# Tuning an antibody against a salmonid CARD protein

The surface this antibody covers is a patch of helices and connecting loops on a CARD domain-containing protein from Salmoninae. The heavy chain faces phenylalanines flanked by glutamates, while the light chain meets an asparagine-rich loop and a positively charged stretch beside it.

Target sequence: MAAEGLNKERVNMVKRLTEANIKCLVDILFSKNVINQFEKEAIMEAHGRADKARFLVDITYAKGERASELMITLLKEVDPTLYNDIFLRTDSMDCMDGSTVFNMR

Starting antibody variable domains: VH: QVQLVQSGAEVKKPGASVKVSCKAFGYTFTRSGIHWVRQAPGQGLEWVGWILSHSGKTNYAQKFQGRVTMTRDTSISTAYMELSRLRSDDTAVYYCARFDISKAYTDIWGQGTMVTVSS VL: DIQMTQSPSSVSASVGDRVTIACRASESNEWNLNWYQQRPGKAPQLLIYAASRLLSGVPSRFSGSGSGTDFTLTINSLQPEDFATYYCQQSYGNQMTFGGGTKLEIK

Predicted structure:
């Protein structure tokens, strides 16, 4: 579920993760032993923000459900606005209330 | 076709150096890393170190610090491992293996290079 | 440094048998634990990464499990091509460490 959700939103994550987001997520994932030193160095030395984001998301997805769940949880802490836009927008899109239906970008 | 092709077998005397090459084909060399792993006859696998193909940044197993140097030439998609002050217990098959950064695993191995160190 | 203990060091089995191989690490996590197969005279080949994820093209009779410091590789219905040596491997911090190997032999 989490891995599938992360993969589904891959394009949005790559487009919208900032350099600061990426550095923070990488540092936390490394400190929790989700990624190793080689992976951390590879992400941070990638050419350009978009490639860093691609490597970060793809490496995390490859490490499975628990790693993907952690990434999504960490995003909520690091960038709550981006988390809400990407992972909570599905709830808004199916809302029966009607008052939030046209609040899409 | 994705592959790693290593240089041929070498016979060396104790105290000499050896440089093994590992040429990459069929993928973007600079979006990967290379691990070097050796295997003495009848023994298990032993990690020697890694190199990031883009930056050339390295990290070596403590056992090999001061004796191993890993380099690469991105213009010919080739990684190198040089081991100096050889001794008989360095006799092994030396493998290079690609770490695909976007996949988080090591999936492609070279065919191996036998290095024999004999007095 | 990480130490990896793999057991058994060898096992004899027949085609069709179920085999389980254990790997214990001094410090570990499932995210960086891999399993390799090495046939005689060949380079190692990756089977499983992140403890339980099968590499594309690997037969489903192979499975991996475990977390923390204790991991297993299971082969549910041995085939003739499965008689090989199996290694667990972990990348932790800046180190890459292999287990001692388990040789799977035909009975």
């Amino acid at each position: 579920m989490a891995a599938e959700g992360l993969n589904k939103e891959r394009v949005n994550m790559v487009k919208r993760l900032t350099e600061a987001n990426i550095k923070c997520l990488v540092d936390i994932l490394f400190s929790k032993n989700v990624i190793n030193q080689f992976e951390k160095e590879a992400i941070m030395e990638a050419h350009g923000r978009a490639d860093k984001a691609r490597f970060l998301v793809d490496i995390t997805y490859a490490k499975g459900e628990r790693a993907s769940e952690l990434m999504i949880t960490l995003l909520k802490e690091v960038d709550p606005t981006l988390y809400n836009d990407i992972f909570l927008r599905t709830d808004s899109m199916d809302c029966m209330d009607g008052s939030t239906v046209f609040n899409m970008r | 076709q994705v592959q790693l092709v290593q240089s041929g077998a070498e016979v060396k005397k104790p105290g000499a150096s050896v440089k093994v090459s590992c040429k990459a084909f069929g993928y973007t060399f600079t979006r990967s890393g290379i691990h070097w792993v050796r295997q003495a006859p009848g023994q298990g696998l032993e990690w020697v170190g890694w190199i990031l193909s883009h930056s050339g940044k390295t990290n070596y197993a403590q056992k090999f610090q001061g004796r191993v140097t890993m380099t690469r030439d991105t213009s010919i998609s080739t990684a190198y491992m040089e081991l100096s002050r050889l001794r008989s217990d360095d006799t092994a098959v030396y493998y290079c293996a690609r770490f695909d950064i976007s996949k988080a695993y090591t999936d492609i191995w070279g065919q191996g290079t036998m290095v024999t160190v004999s007095s | 440094d990480i130490q990896m203990t793999q057991s058994p060091s060898s096992v004899s089995a027949s085609v069709g048998d179920r085999v389980t191989i254990a790997c214990r690490a001094s410090e570990s996590n499932e995210w960086n634990l891999n399993w390799y197969q090495q046939r005689p005279g060949k380079a190692p080949q990756l089977l499983i990464y992140a403890a339980s994820r099968l590499l594309s093209g690997v037969p489903s009779r192979f499975s991996g499990s475990g977390s923390g410091t204790d991991f297993t590789l299971t082969i549910n219905s041995l085939q003739p091509e499965d008689f090989a040596t199996y290694y667990c491997q972990q990348s932790y911090g800046n180190q890459m460490t292999f287990g001692g190997g388990t040789k799977l032999e035909i009975k």

All structures and outcomes here come from comparing computer predictions, and none is measured. Residues are numbered sequentially along each chain, and each round modifies the best design so far.

## 1. What does heavy S102N/light W31V do?

Predicted binding is far weaker, and the starting design stays. Light Trp31 spreads across target Asn33, Val34, Lys63 and Ala67, whereas valine reaches only Val34. Heavy Asn102 rests against target Phe55, which serine only grazed. Losing the broad ring is a plausible cause, though the swaps are not tested separately.

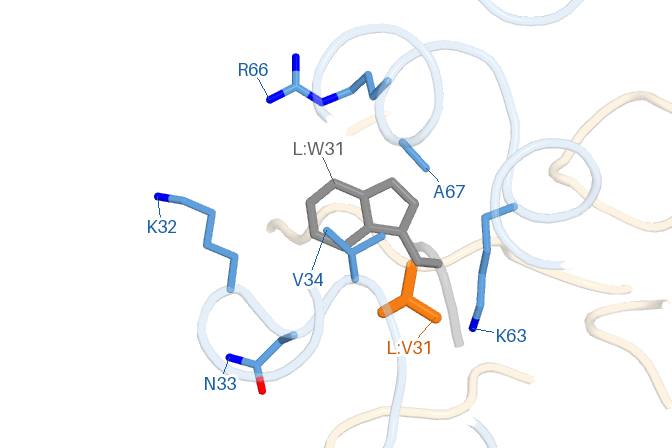
Light W31V, with the old side chain gray, the new one orange, and target residues including Asn33, Val34 and Lys63 blue. In every panel, a dashed line is a polar contact in that particular model; only those that persist from model to model count as bonds in the text.

## 2. How does heavy L52Y/light A50M fare?

This variant is far less likely to bind, by the model, and is dropped. Heavy Leu52 nestles among target Phe38, Glu41, Ala42 and Glu45, and light Ala50 lies against target Lys63. Larger side chains may crowd these sites, but the new complex is too uncertain to show what happens.

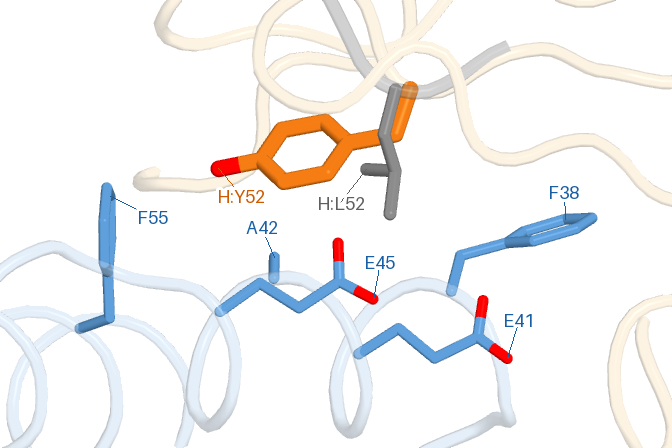
Heavy L52Y with target Phe38, Glu41, Ala42 and Glu45.

## 3. Does light N29H matter?

Predicted binding is about the same, so the swap is not kept. Light Asn29 only brushes target Asn33, and histidine finds no lasting contact, suggesting little is at stake in this exchange.

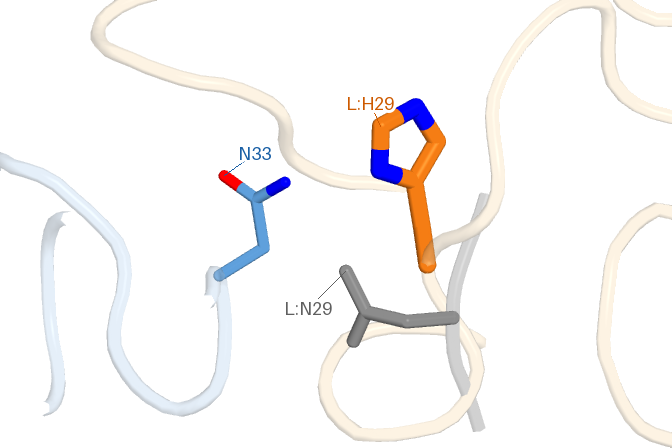
Light N29H with target Asn33.

## 4. What comes of heavy H54R/light W31F?

The modelled interaction gets stronger, and both swaps carry forward. Where heavy His54 skimmed target Glu45, arginine hydrogen-bonds to that residue's backbone and leans on target His47. Light Phe31 keeps tryptophan's contacts with target Val34 and Ala67, trading Asn33 and Lys63 for Arg66. Either the longer hydrogen-bond donor or the more compact ring could be responsible.

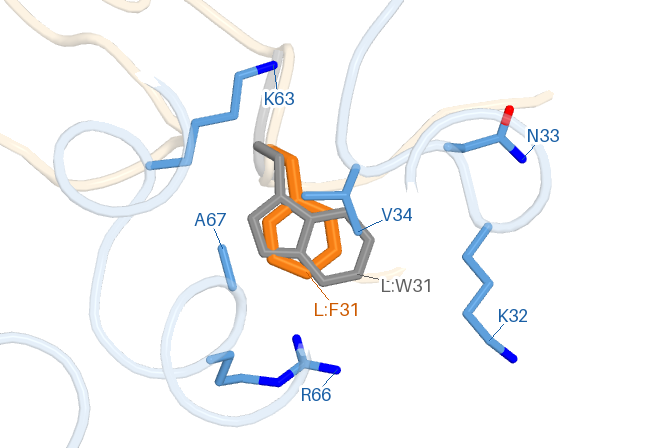
Light W31F with target Asn33, Val34, Lys63, Arg66 and Ala67.

## 5. What happens with heavy W50V/R54M?

The modelled interaction gets much weaker, and neither swap stays. Heavy Trp50 covers target Gln37, Phe38 and Glu41, but valine retains only Phe38. Heavy Met54 still meets target His47, yet its side chain cannot donate the hydrogen bond to Glu45. Light Asn32 also loses bonds to target Val34 and Asn36, so the disturbance appears to span both chains.

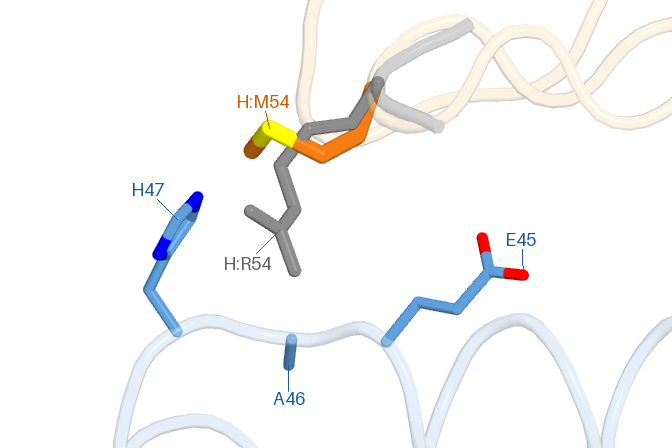
Heavy R54M with target Glu45, Ala46 and His47.

## 6. How does heavy R54K compare?

By the model, binding is about as likely as before, and arginine stays. Lysine keeps the positive charge but loses the backbone bond, merely grazing target Glu45, Ala46 and His47. That bond therefore seems dispensable, which indirectly points to light W31F in round 4 and heavy W50V in round 5.

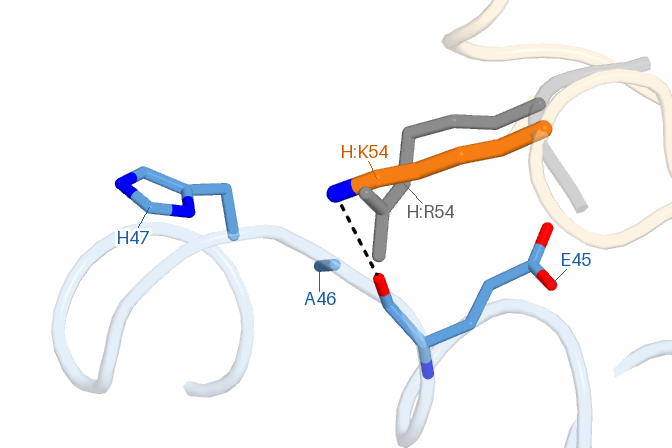
Heavy R54K with target Glu45, Ala46 and His47.

## 7. What is the effect of light F31L/G93K?

Predicted binding weakens sharply, so the pair is discarded. Light Phe31 sits against target Val34, Arg66 and Ala67, while leucine manages only a faint touch on Lys63. Light Lys93 preserves the backbone bond to target Gln37 and adds a hydrogen bond to Asn33. As in round 1, removing the aromatic ring may be the cost, although the lysine could share the blame.

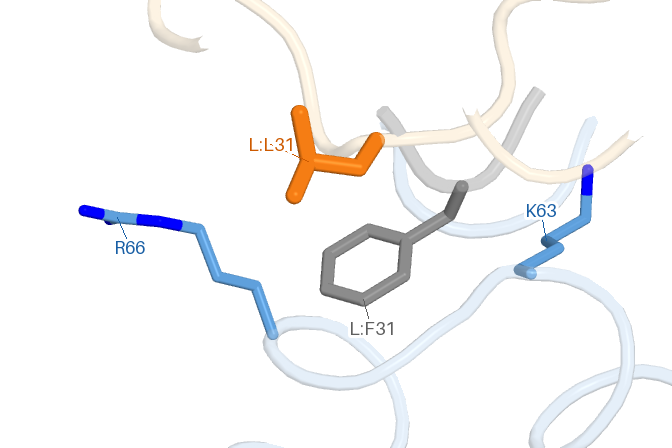
Light F31L with target Lys63 and Arg66, the old binder overlaid on the new pose.

## 8. Where does heavy R31K/I101V lead?

It leads to weaker predicted binding and is set aside. Heavy Arg31 forms a salt bridge with target Asp51 and lies against Phe55, but lysine holds neither. Heavy Val101 still touches target Ala42 and Phe55, as isoleucine did. Arginine's flat, charged tip may suit this acidic and aromatic spot, though the smaller valine could also contribute.

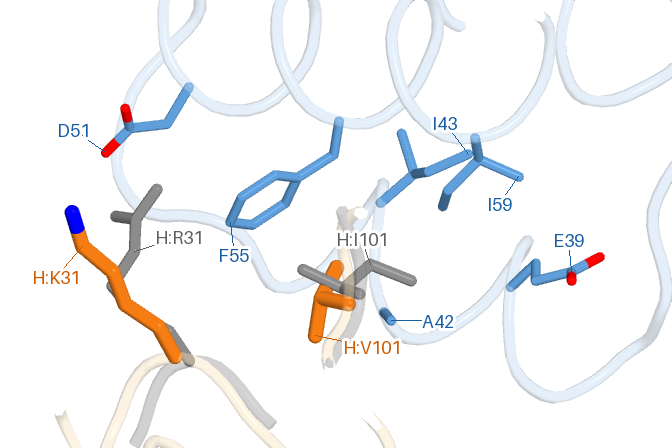
Heavy R31K/I101V with target Ala42, Asp51 and Phe55.

## 9. What does heavy F99H/light N29S change?

The design becomes more likely to bind, by the model, and is now the best design so far. Heavy His99 keeps phenylalanine's contact with target Phe38 but leaves Glu39, while light Ser29 still just brushes target Asn33. New hydrogen bonds link the light backbone to target Asn33 and Lys63, although heavy Arg31 loses its salt bridge. A more polar ring may be preferable near a glutamate, but neither swap can be credited alone.

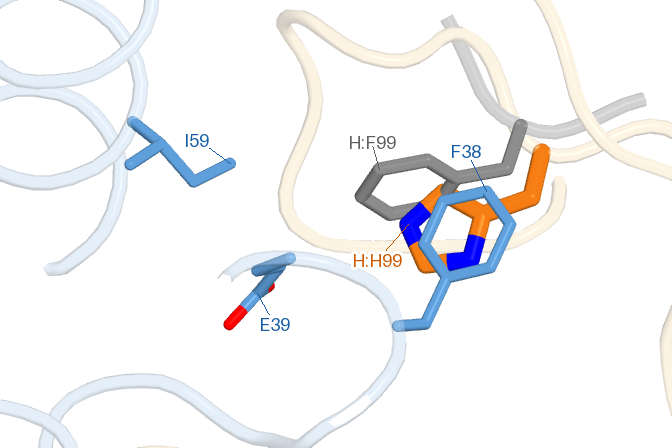
Heavy F99H with target Phe38, Glu39 and Ile59.

## 10. Does heavy Y105R make a difference?

Predicted binding is stronger, and the swap is kept. Neither tyrosine nor arginine makes steady contact with the target here. Elsewhere, heavy Ala104 gains target Ile59 and light Phe31 gains target Asn33, while some light-chain hydrogen bonds rearrange. The effect may be indirect, and the contacts do not clearly explain it.

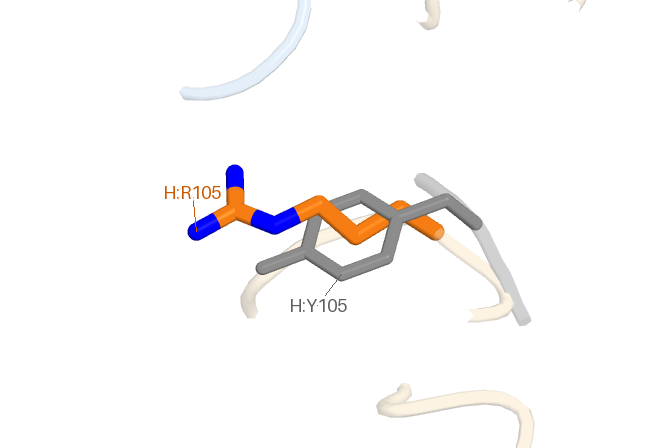
Heavy Y105R, with no target residue near enough to draw.

## 11. How does heavy G33F/I101M turn out?

The modelled interaction is far weaker, and both swaps are dropped. Heavy Phe33 presses on target Phe38, which glycine hardly reached. Heavy Met101 keeps isoleucine's contacts with target Ala42 and Phe55 and adds Glu39 and Ile59, but loses Phe38, as does heavy Leu52. The added ring may displace the side chains that cradle target Phe38.

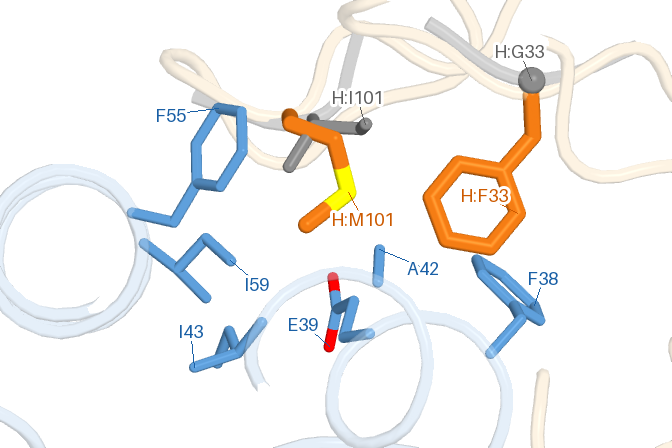
Heavy G33F/I101M with target Phe38, Glu39, Ala42, Phe55 and Ile59.

## 12. What about heavy L52I/K103A?

Predicted binding holds level, and the pair is not adopted. Heavy Ile52 meets target Phe38, Glu41, Ala42 and Glu45 just as leucine does, consistent with their similar size. Heavy position 103 only skims target Ala62, whether it holds lysine or alanine.

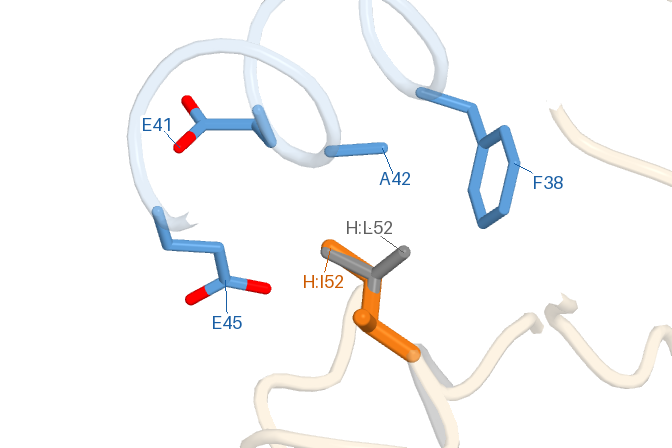
Heavy L52I with target Phe38, Glu41, Ala42 and Glu45.

## 13. What follows from heavy R54Y/light Q95T?

The modelled interaction is essentially unchanged, so neither swap stays. Heavy Tyr54 gives up arginine's hydrogen bonds to target Glu45 and His47, again suggesting they are optional. Light position 95 has no stable target contact before or after.

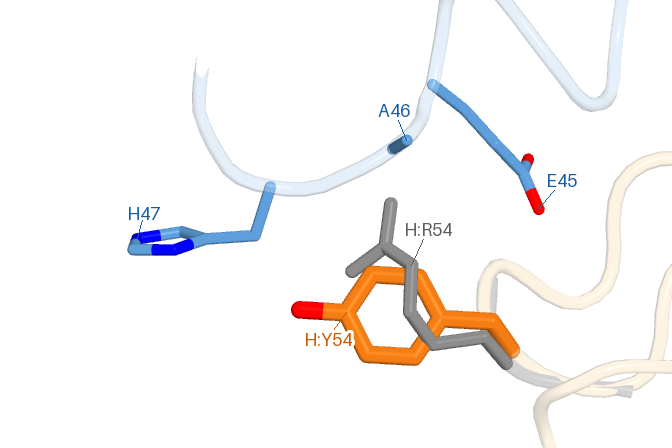
Heavy R54Y with target Glu45, Ala46 and His47.

## 14. How does heavy I101F/light N94S perform?

The model finds it about equally likely to bind, and the best design so far stands. Heavy Phe101 keeps isoleucine's contacts with target Phe38, Ala42 and Phe55 and adds Glu39. Light Ser94 forms a backbone hydrogen bond to target Gln37, which asparagine only grazed. There seems to be room for a ring at heavy 101, but the extra contacts bring no net predicted gain.

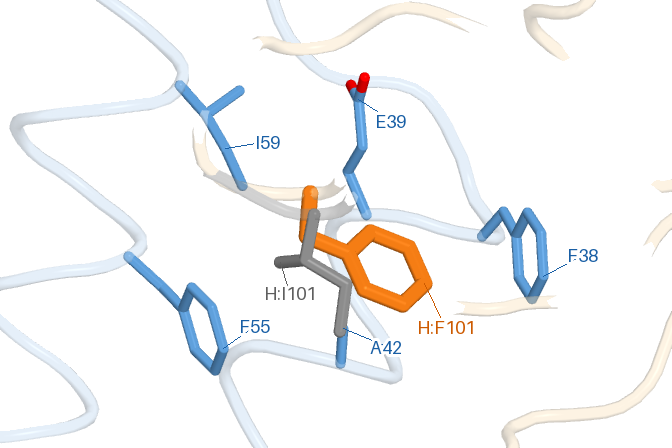
Heavy I101F with target Phe38, Glu39, Ala42 and Phe55.

## 15. What does heavy L52I do alone?

Predicted binding hardly moves, and leucine stays. Isoleucine keeps target Phe38, Glu41 and Ala42 but this time misses Glu45, apparently a minor contact for this position.

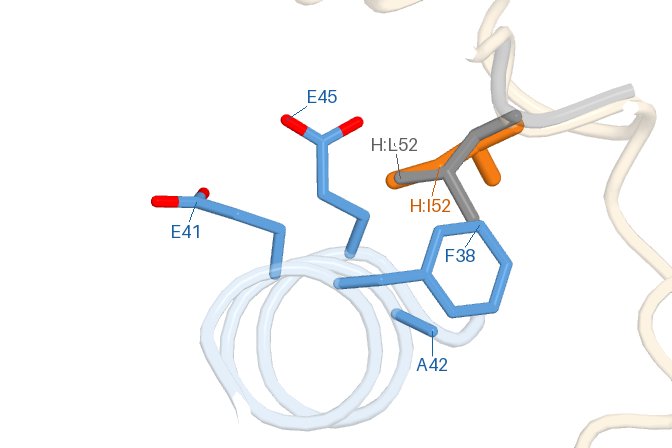
Heavy L52I alone, with target Phe38, Glu41, Ala42 and Glu45.

## 16. And how does heavy L52I/R54N fare?

The modelled interaction is about as strong as before, and the pair is not kept. Heavy Ile52 again lets go of target Glu45, while heavy Asn54 loses arginine's hydrogen bonds and scarcely reaches target His47. Heavy Lys57 shifts from target Glu41 to a salt bridge with Glu45, which may compensate.

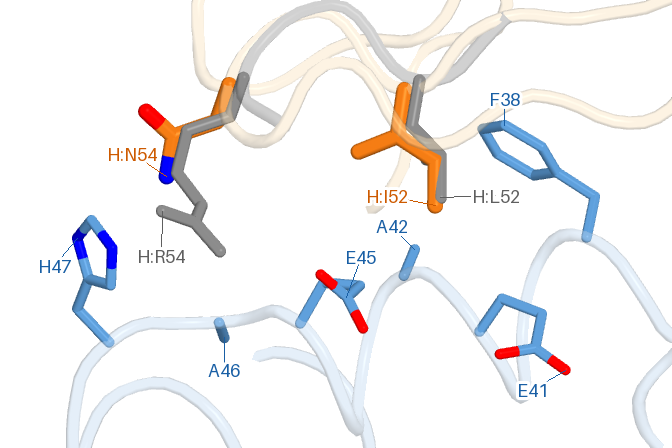
Heavy L52I/R54N with target Phe38, Glu41, Glu45 and His47.

## What this target wants from a binder

The best design overall comes from round 10 and carries heavy H54R/F99H/Y105R and light N29S/W31F. Its predicted binding is far stronger than the starting design's, and its interface is modelled with confidence.

Final sequences: VH: QVQLVQSGAEVKKPGASVKVSCKAFGYTFTRSGIHWVRQAPGQGLEWVGWILSRSGKTNYAQKFQGRVTMTRDTSISTAYMELSRLRSDDTAVYYCARHDISKARTDIWGQGTMVTVSS VL: DIQMTQSPSSVSASVGDRVTIACRASESSEFNLNWYQQRPGKAPQLLIYAASRLLSGVPSRFSGSGSGTDFTLTINSLQPEDFATYYCQQSYGNQMTFGGGTKLEIK

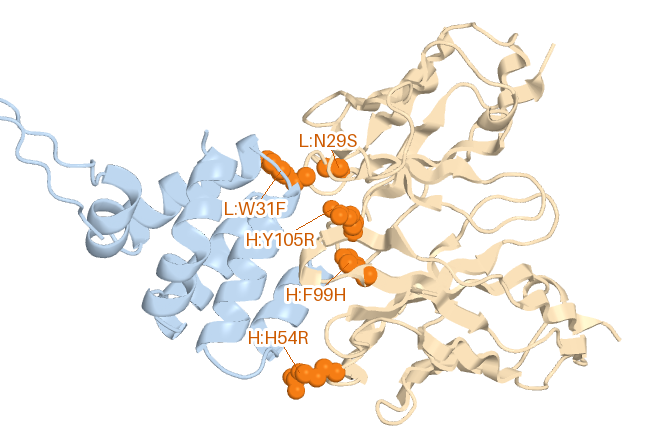
The whole final complex, with the target pale blue, the binder pale orange and side chains that differ from the start as orange spheres.

On the light chain, the predictions favor an aromatic ring at position 31 against target Val34, Arg66 and Ala67, with phenylalanine in the best design. Around it, light Asn32 and Tyr92 hydrogen-bond to the target's Asn33 loop, and light Glu30 pairs with target Arg66, though these residues are never varied.

On the heavy chain, they favor surrounding target Phe38 with Trp50, leucine or isoleucine at 52, His99, and isoleucine or phenylalanine at 101. Heavy Arg31 appears to suit target Asp51 and Phe55, and heavy Arg105 helps without steady contact. Heavy position 54 tolerates several side chains.

The predictions disfavor variants with smaller aliphatic residues at light 31 or heavy 50, added bulk at heavy 33, heavy 52 or light 50, or heavy R31K/I101V. Each of these warnings comes from paired swaps, so it applies more firmly to the pair than to any single position.